# An antibody Fv against a Vibrio vulnificus phosphatase

The starting design was an antibody Fv that sat against the C-terminal end of a phosphatase from Vibrio vulnificus. Nothing was tested in an assay, so all structures and effects on binding are a model's predictions.

Target sequence: MNILFVCSRNKLRSPTGEAVFANSSDMEVRSAGISNDAQVPVSVEDVEWADVIFVMEQSQKSKLIKKFRGQINRQRIICLGIPDIYKYMDPELVEIFKRKVPQYL

Starting Fv: VH: QVQLVQSGAEVKKPGSSVKVSCKASGGSFKINKFSWVRQAPGQGLEWMGGINKIFSLENYAQKFQGRVTITADESSAYMELSSLRSEDTAVYYCATNDPNEDIPGFAYWGQGTLVTVSS VL: DIQMTQSPSTLSASVGDRVTITCRASQNIDDDLAWYQQKPGKAPNLLIYKASNLHTGVPSRFSGSGSGTEFTLTISSLQPDDLATYYCQQYYTGYTFGQGTKVEVK

Modelled complex:
């Protein structure tokens, strides 16, 4: 199962999600940012590779769908509702990912 | 449409074990999550435990820890309850979420399996 | 385990009445709450998920609200088909059902 974590700039939330699940045996994980100035911008290849795309906020879901309309067909796009208030690998953020992601898989 | 079909009713003696099966069929996606919920006559719903095959994760309600074992294969889940007592008489349901939607609740339920524990 | 407490245990109402059922969690569960309807001899049916989202096919007279520790299920105008037992369920960590609320006709 191919999992893509997406936030705005790919600095804090989405790289934390990738790191939390990096060693899961039944999953391949990546992270990216939807903003043009993101550290790793979401590519067409990332979207086509993914089975499930987790976004942090509903606005990111809307942007992703608009930007990649031609490549989205089979993917599940799920908003986790994680606000932009956490540092990379914040223990609280790590626990939020560990709780929320299994709810949808 | 996902369908969950459970094994038939069972009559057991106190101190024995029961194993109930739940087979998933239909739908476009593989079912990776199963939960077991029981309901004693005239009583409420009680979550016993579940399995998530993606994470190789089994989780049990504290009340059943040590007596319940939940396993799964490609299309089925199994719940084994040991050291049966008369208060274990109940209908046992398997349930899962809708894999095609982002719905964490139990959208699909089996028909239920009556387990009767009596001397 | 997180405890879920429903009130009332039994509710008598007339057809057309507004019915409100409450559910209280022993700790914060955000909006990770579902509501189920169960009729005698049948498996439960999912009504609401994420505290307020109606599951497919559920009539619009059903609504849910709340977050944190306190949640409500409302039936705006009770119909004969709504006579059932209703359960809340948290899915924040593990799963826990409330004790149930039986809705009866006056």

Numbering runs sequentially along each chain. H: and L: mark the heavy and light chains, and unprefixed residues belong to the target.

The target's last helix, including Arg99 to Tyr104, and its terminal Leu105 lay at the centre of the site. CDR-H2 covered a hydrophobic patch of Met1, Phe21, Met27, Pro102 and Leu105, while CDR-H3 reached Tyr104 and the strand carrying Arg76 and Ile78. The light chain met Arg99 and Gln103. Each round was built on the best design so far, called the template, and compared with it.

## CDR-H1 and the target's termini

Round 1 changed H:Asn32 to Trp, H:Glu101 to Ser and L:Tyr92 to His. The modelled interaction became much weaker, and the variant could not be placed with confidence. The asparagine had only grazed Met1 and the glutamate Arg76, whereas the tyrosine had rested against Arg99. Added bulk or poorer packing could have been responsible, but the substitutions could not be judged separately.

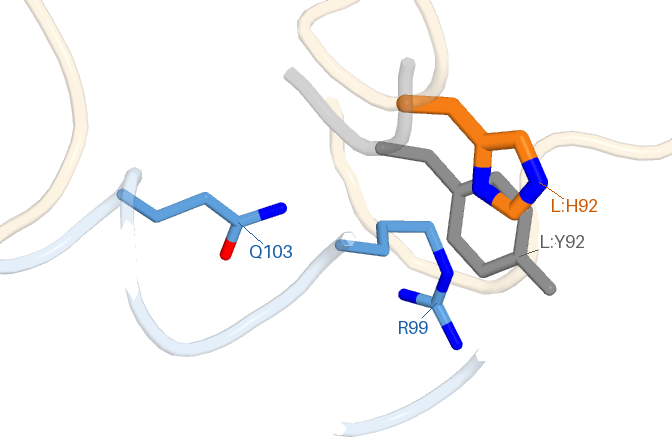
L:Tyr92 to His near Arg99 and Gln103, with the old side chain gray, the new one orange and target residues blue. Here and below, any dashes link polar atoms that lie close in one sampled model; the text goes by what most predictions agree on, which may be fewer bonds.

Round 2 tried H:Asn32 to Tyr alone, which was predicted to weaken binding and gave no reliable pose. Since the asparagine had scarcely touched Met1, there was little contact to lose. A ring may have been hard to accommodate in this particular template, though the contacts did not establish why.

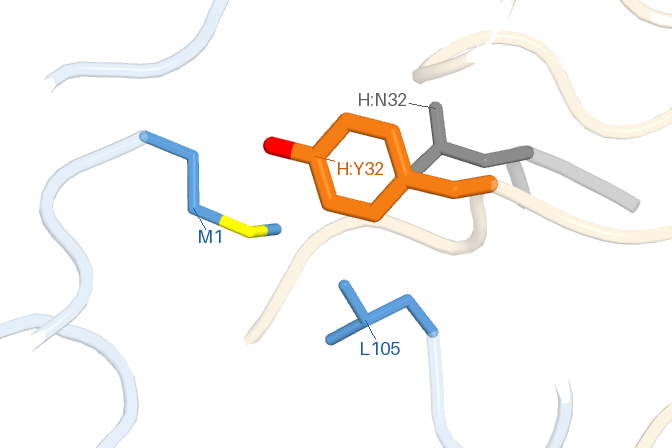
H:Asn32 to Tyr beside Met1 and Leu105.

In round 3, H:Asn97 to Ile strengthened the modelled interaction. The asparagine, in CDR-H3, had made no consistent contact with the target, but isoleucine packed against Tyr104 and Leu105. A branched hydrocarbon probably suited these aromatic and aliphatic neighbours better than a polar amide did. This variant became the template.

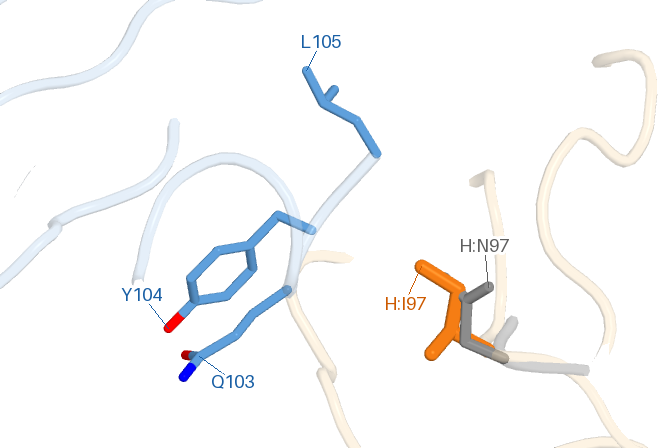
H:Asn97 to Ile with Gln103, Tyr104 and Leu105.

## The hydrophobic patch and the final helix

Round 4 changed H:Phe55 to His and was predicted to weaken binding greatly, leaving the pose uncertain. The phenyl ring had lain against Phe21, Met27, Pro102 and Leu105. Histidine is also aromatic, but it is smaller and its nitrogens need hydrogen-bond partners, which this greasy patch probably could not supply.

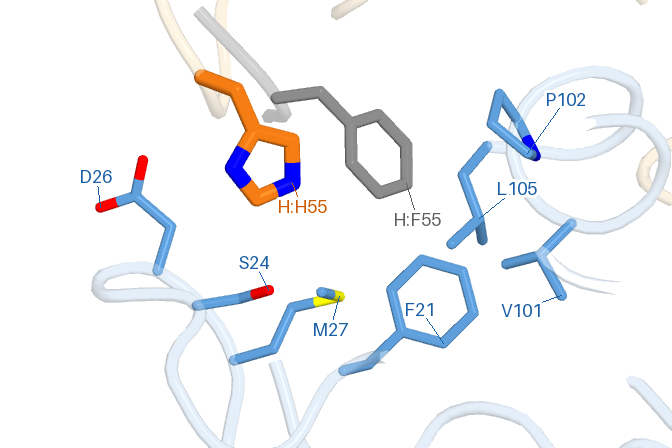
H:Phe55 to His, overlaid on the template's pose, among Phe21, Met27, Pro102 and Leu105.

Round 5 combined H:Lys33 to Ile, H:Pro104 to Phe and L:Tyr92 to Met. The modelled interaction weakened sharply, and no dependable complex emerged. The lysine had donated hydrogen bonds to the backbone of Pro102 and Gln103, which an isoleucine side chain cannot do. The proline's fit against Gln103 and Tyr104 and the tyrosine's against Arg99 were altered too, so the cause remained open.

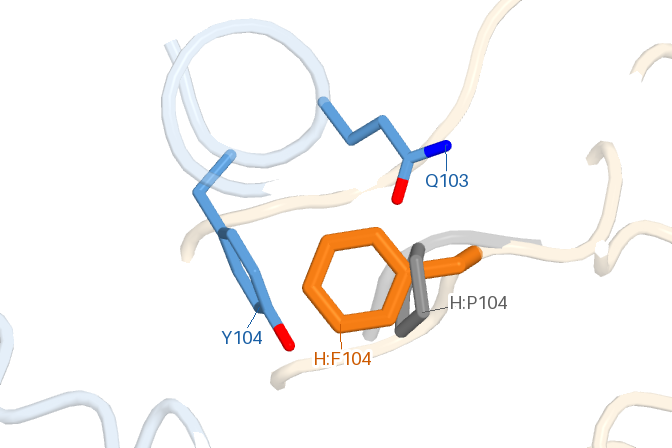
H:Pro104 to Phe next to Gln103 and Tyr104.

For round 6, the substitutions were H:Lys33 to Val, H:Ile54 to Thr and L:Tyr91 to Ser. Predicted binding was far weaker, with no trustworthy pose. Valine again removed the donor at H:33. Threonine offered less nonpolar surface where isoleucine had met Met1, Met27 and Leu105, and serine lacked the ring that had packed on Gln103. Any of these could have contributed.

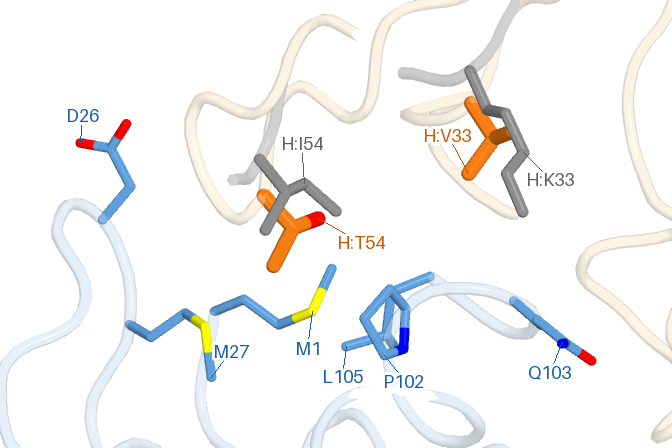
H:Ile54 to Thr and H:Lys33 to Val near Met1, Met27, Pro102, Gln103 and Leu105.

## Polar contacts with Arg76, Arg99 and Gln103

Round 7 introduced H:Asn52 to Asp, H:Asp98 to Gln and L:Tyr91 to Phe. The modelled interaction was much weaker and its geometry unresolved. H:Asn52 had brushed Pro102 and Leu105, and H:Asp98 had brushed Arg76. Phenylalanine could in principle have kept the tyrosine's packing and backbone hydrogen bond with Gln103. A new charge beside the nonpolar patch was one possible cost, but the contacts offered no clear explanation.

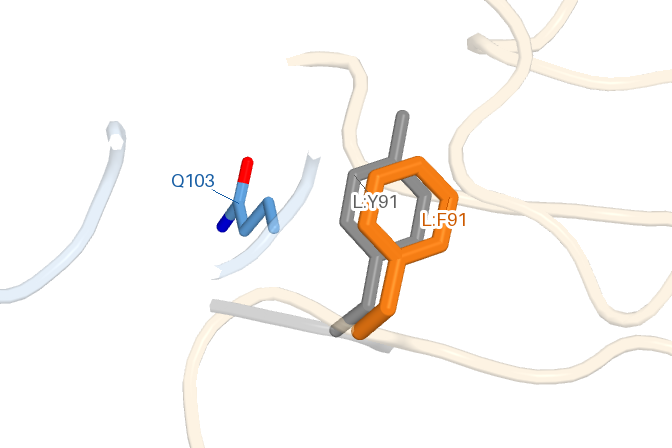
L:Tyr91 to Phe beside Gln103.

Changing H:Asp102 to Asn, L:Asp32 to Thr and L:Tyr92 to Val in round 8 was predicted to weaken binding severely, and the model found no convincing placement. In the template, H:Asp102 formed a salt bridge with Lys61 and touched Ile78, while L:Asp32 paired with Arg99 and hydrogen-bonded to Gln103. Both charges disappeared, along with the ring against Arg99. Stripping that arginine of two partners together may have been especially costly.

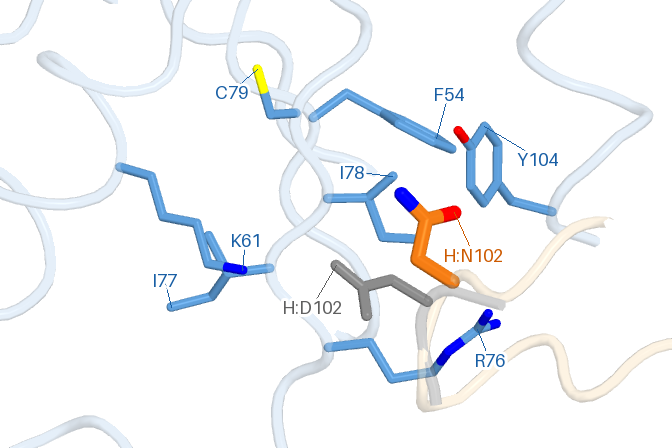
H:Asp102 to Asn, overlaid on the template's pose, near Lys61, Arg76, Ile78 and Tyr104.

Round 9 brought together H:Asn32 to Trp, H:Glu101 to Gln and L:Asp32 to Leu. The modelled interaction weakened greatly, again without an assured pose. H:Asn32 had held no steady contact, and H:Glu101 had bonded to Arg76 through backbone, which glutamine might have preserved. Leucine could replace neither the salt bridge to Arg99 nor the hydrogen bond to Gln103, although the bulky tryptophan was also a suspect.

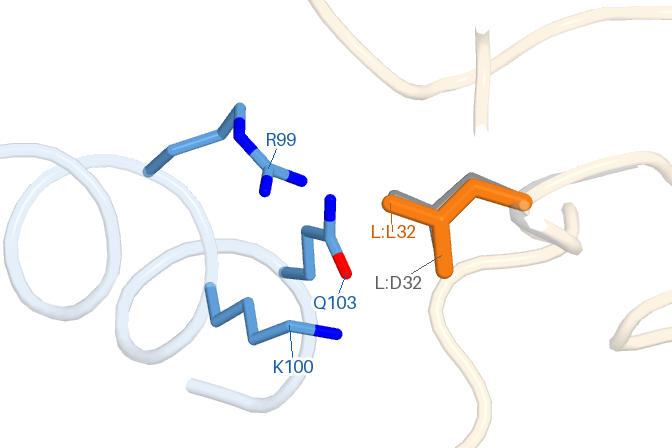
L:Asp32 to Leu, overlaid on the template's pose, with Arg99, Lys100 and Gln103.

In round 10, H:Phe55 to Met, H:Asp102 to Asn and L:Asp32 to Glu left predicted binding about the same. Methionine kept the packing on Phe21, Pro102 and Leu105 but not Met27, and H:Ile54 lost Leu105. Asparagine traded the Lys61 salt bridge for a hydrogen bond and packing with Arg76. Glutamate retained Arg99 and Gln103 and also reached Lys100. Preserving nonpolar character at H:55 and acidity at L:32 may have made the set tolerable, though gains could have masked losses. The template was unchanged.

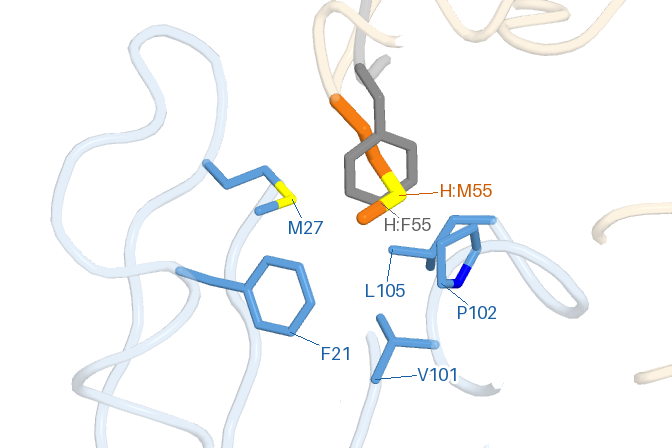
H:Phe55 to Met among Phe21, Met27, Val101, Pro102 and Leu105.

Round 11, H:Asn100 to Trp, made no appreciable difference to the modelled interaction and was not carried forward. Both side chains merely skimmed Arg76, suggesting that the extra bulk found little target surface to cover.

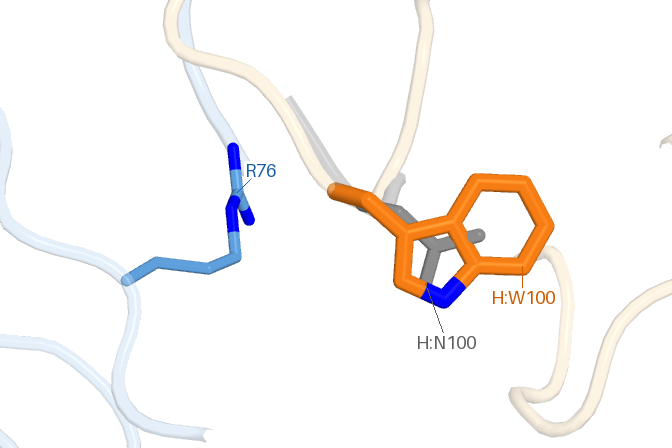
H:Asn100 to Trp near Arg76.

## The heavy-chain loops around the site

Round 12 changed H:Lys33 to Gln, H:Ile54 to Leu and H:Asp102 to Asn, a set predicted to strengthen binding. Glutamine kept the hydrogen bond to the Pro102 backbone, though not the one to Gln103. Leucine retained Met1, Met27 and Leu105 and added Asp26. Asparagine again exchanged Lys61 for Arg76 while staying against Ile78. Nearby, H:Phe55 gained Val101 and H:Leu57 gained Pro102, while H:Glu101 lost its backbone bond to Arg76. Broader packing with a donor still at H:33 may explain the gain, but no substitution was isolated. All three entered the template.

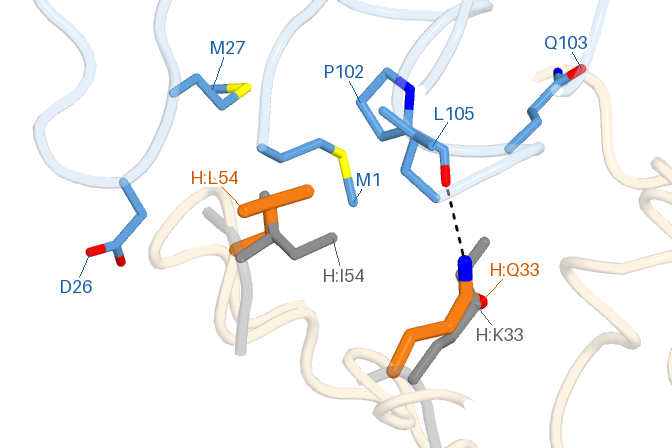
H:Ile54 to Leu and H:Lys33 to Gln with Met1, Asp26, Met27, Pro102, Gln103 and Leu105.

With H:Gln33 to Ala, H:Pro104 to Ile and L:Tyr92 to Trp in round 13, the modelled interaction became weaker. Isoleucine and tryptophan kept their predecessors' partners, but alanine gave up the bond to Pro102 and only grazed Leu105. Although H:Asn52 picked up a bond to the Pro102 backbone, L:Asp32 lost its hydrogen bond to Gln103 and L:Tyr91 its packing there. A looser hold on the helix end was a plausible cause.

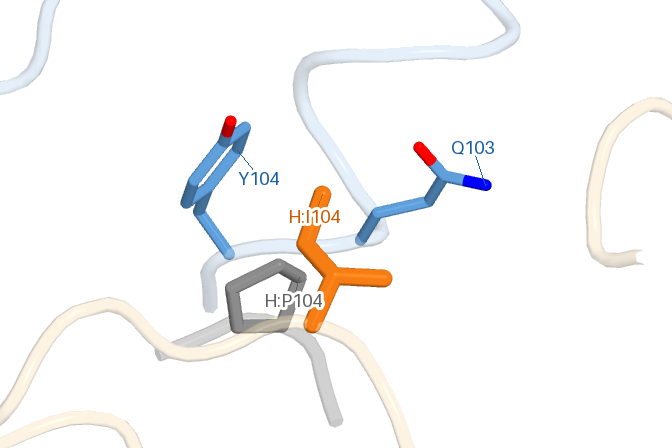
H:Pro104 to Ile against Gln103 and Tyr104.

Round 14 combined H:Asn32 to Tyr, H:Leu57 to Ile and H:Pro99 to Gln. Predicted binding strengthened, and the variant became the template. Tyrosine packed on Met1, and H:Gln33 gained Leu105. Glutamine preserved the proline's backbone hydrogen bond to Arg76. Meanwhile, packing was lost between H:57 and Pro102, H:Ile97 and Leu105, and H:Asn102 and Arg76. The same tyrosine had been unfavorable alone in round 2, so its effect probably depended on its surroundings, unless the accompanying substitutions simply outweighed it.

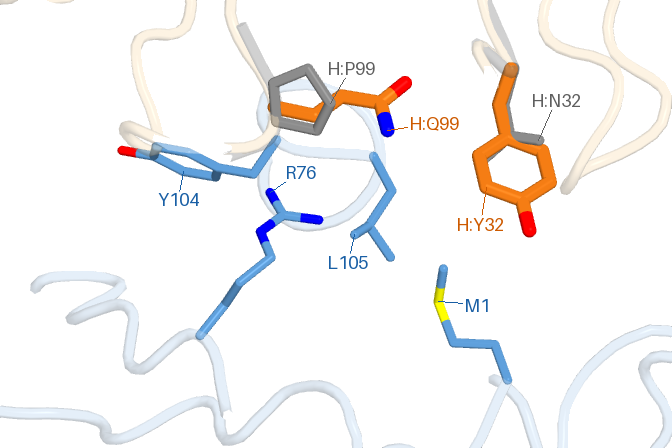
H:Pro99 to Gln and H:Asn32 to Tyr with Met1, Arg76, Tyr104 and Leu105.

Round 15 changed H:Phe29 to Tyr, and the modelled interaction held level. Neither ring made steady contact with the target, so the added hydroxyl presumably had little to act on. H:Leu54 touched Asp26 and H:Asn102 packed on Arg76, without evident benefit. The template stayed as it was.

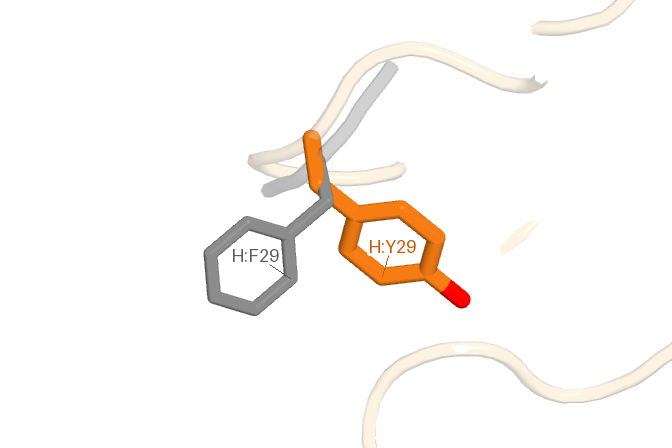
H:Phe29 to Tyr, with no target residue close enough to be drawn.

In round 16, H:Glu101 to Arg, H:Asn102 to Asp and L:Gly94 to Leu were predicted to weaken binding substantially. Aspartate formed a salt bridge with Arg76 but left Ile78, and H:101 had no steady contact before or after. Leucine added packing on Arg99 and a backbone bond to Gln103, yet L:Asp30 lost its salt bridge to Arg99. That loss, or a new positive charge facing a basic region, may have outweighed the added contacts.

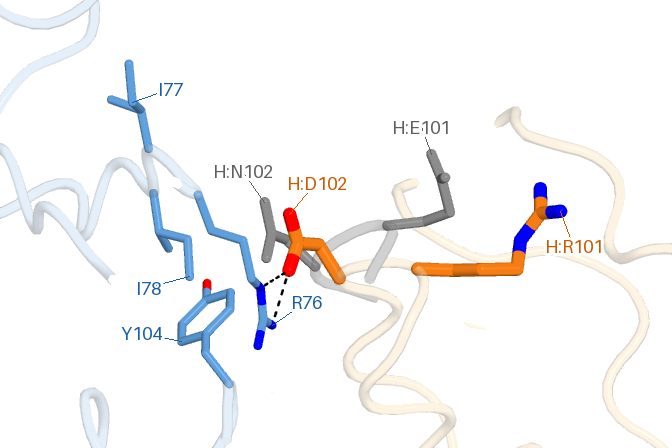
H:Asn102 to Asp and H:Glu101 to Arg near Arg76, Ile77, Ile78 and Tyr104.

Round 17 tried H:Phe29 to Tyr, H:Asn102 to Asp and H:Ile103 to Val, and the modelled interaction weakened. Aspartate paired with Arg76 and kept Ile78, while the other two positions stayed clear of the target. As H:Tyr29 alone had been neutral, suspicion fell on the aspartate or the valine. Partly burying a charge, or changing the loop's internal packing, could have been costly, but the contacts themselves did not explain the decline.

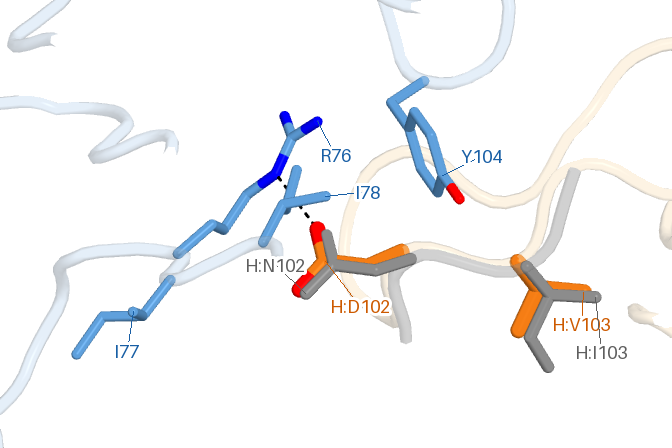
H:Asn102 to Asp and H:Ile103 to Val near Arg76, Ile77, Ile78 and Tyr104.

## The whole interface

The best design was the template from round 14, with a confidently modelled interface and far stronger predicted binding than the start. It carried H:Tyr32, H:Gln33, H:Leu54, H:Ile57, H:Ile97, H:Gln99 and H:Asn102, with the light chain unchanged.

Final Fv: VH: QVQLVQSGAEVKKPGSSVKVSCKASGGSFKIYQFSWVRQAPGQGLEWMGGINKLFSIENYAQKFQGRVTITADESSAYMELSSLRSEDTAVYYCATIDQNENIPGFAYWGQGTLVTVSS VL: DIQMTQSPSTLSASVGDRVTITCRASQNIDDDLAWYQQKPGKAPNLLIYKASNLHTGVPSRFSGSGSGTEFTLTISSLQPDDLATYYCQQYYTGYTFGQGTKVEVK

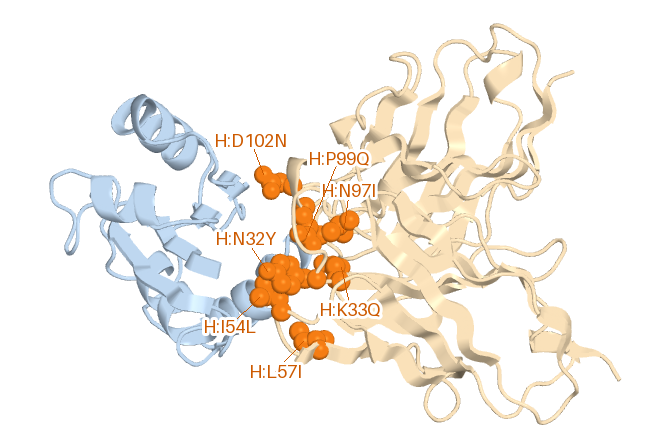
The final complex, with the target pale blue, the binder pale orange and side chains that differ from the start as orange spheres.

The predictions favored nonpolar cover over the target's C-terminal end and the adjoining patch: leucine at H:54, phenylalanine at H:55 and isoleucine at H:97 beside Tyr104. The clearest evidence came from single substitutions, in which isoleucine helped at H:97 and histidine hurt at H:55. Tyrosine at H:32 covered Met1 but appeared in an improved design only alongside other changes.

Around that core, the favored designs kept a hydrogen-bond donor at H:33 for the Pro102 backbone, a backbone bond from H:99 to Arg76, and a neutral amide at H:102 beside Arg76 and Ile78. They also retained H:Pro104 against the helix, acids at L:30 and L:32 for Arg99, and tyrosines at L:91 and L:92 against Gln103 and Arg99. These preferences were less certain, being drawn from combined substitutions or positions left unchanged.

On these predictions, a binder should avoid polar groups in the hydrophobic patch, loss of the H:33 donor and removal of the acids facing Arg99. Neither a new salt bridge to Arg76 nor extra bulk at the edge of the site was enough to ensure stronger modelled binding.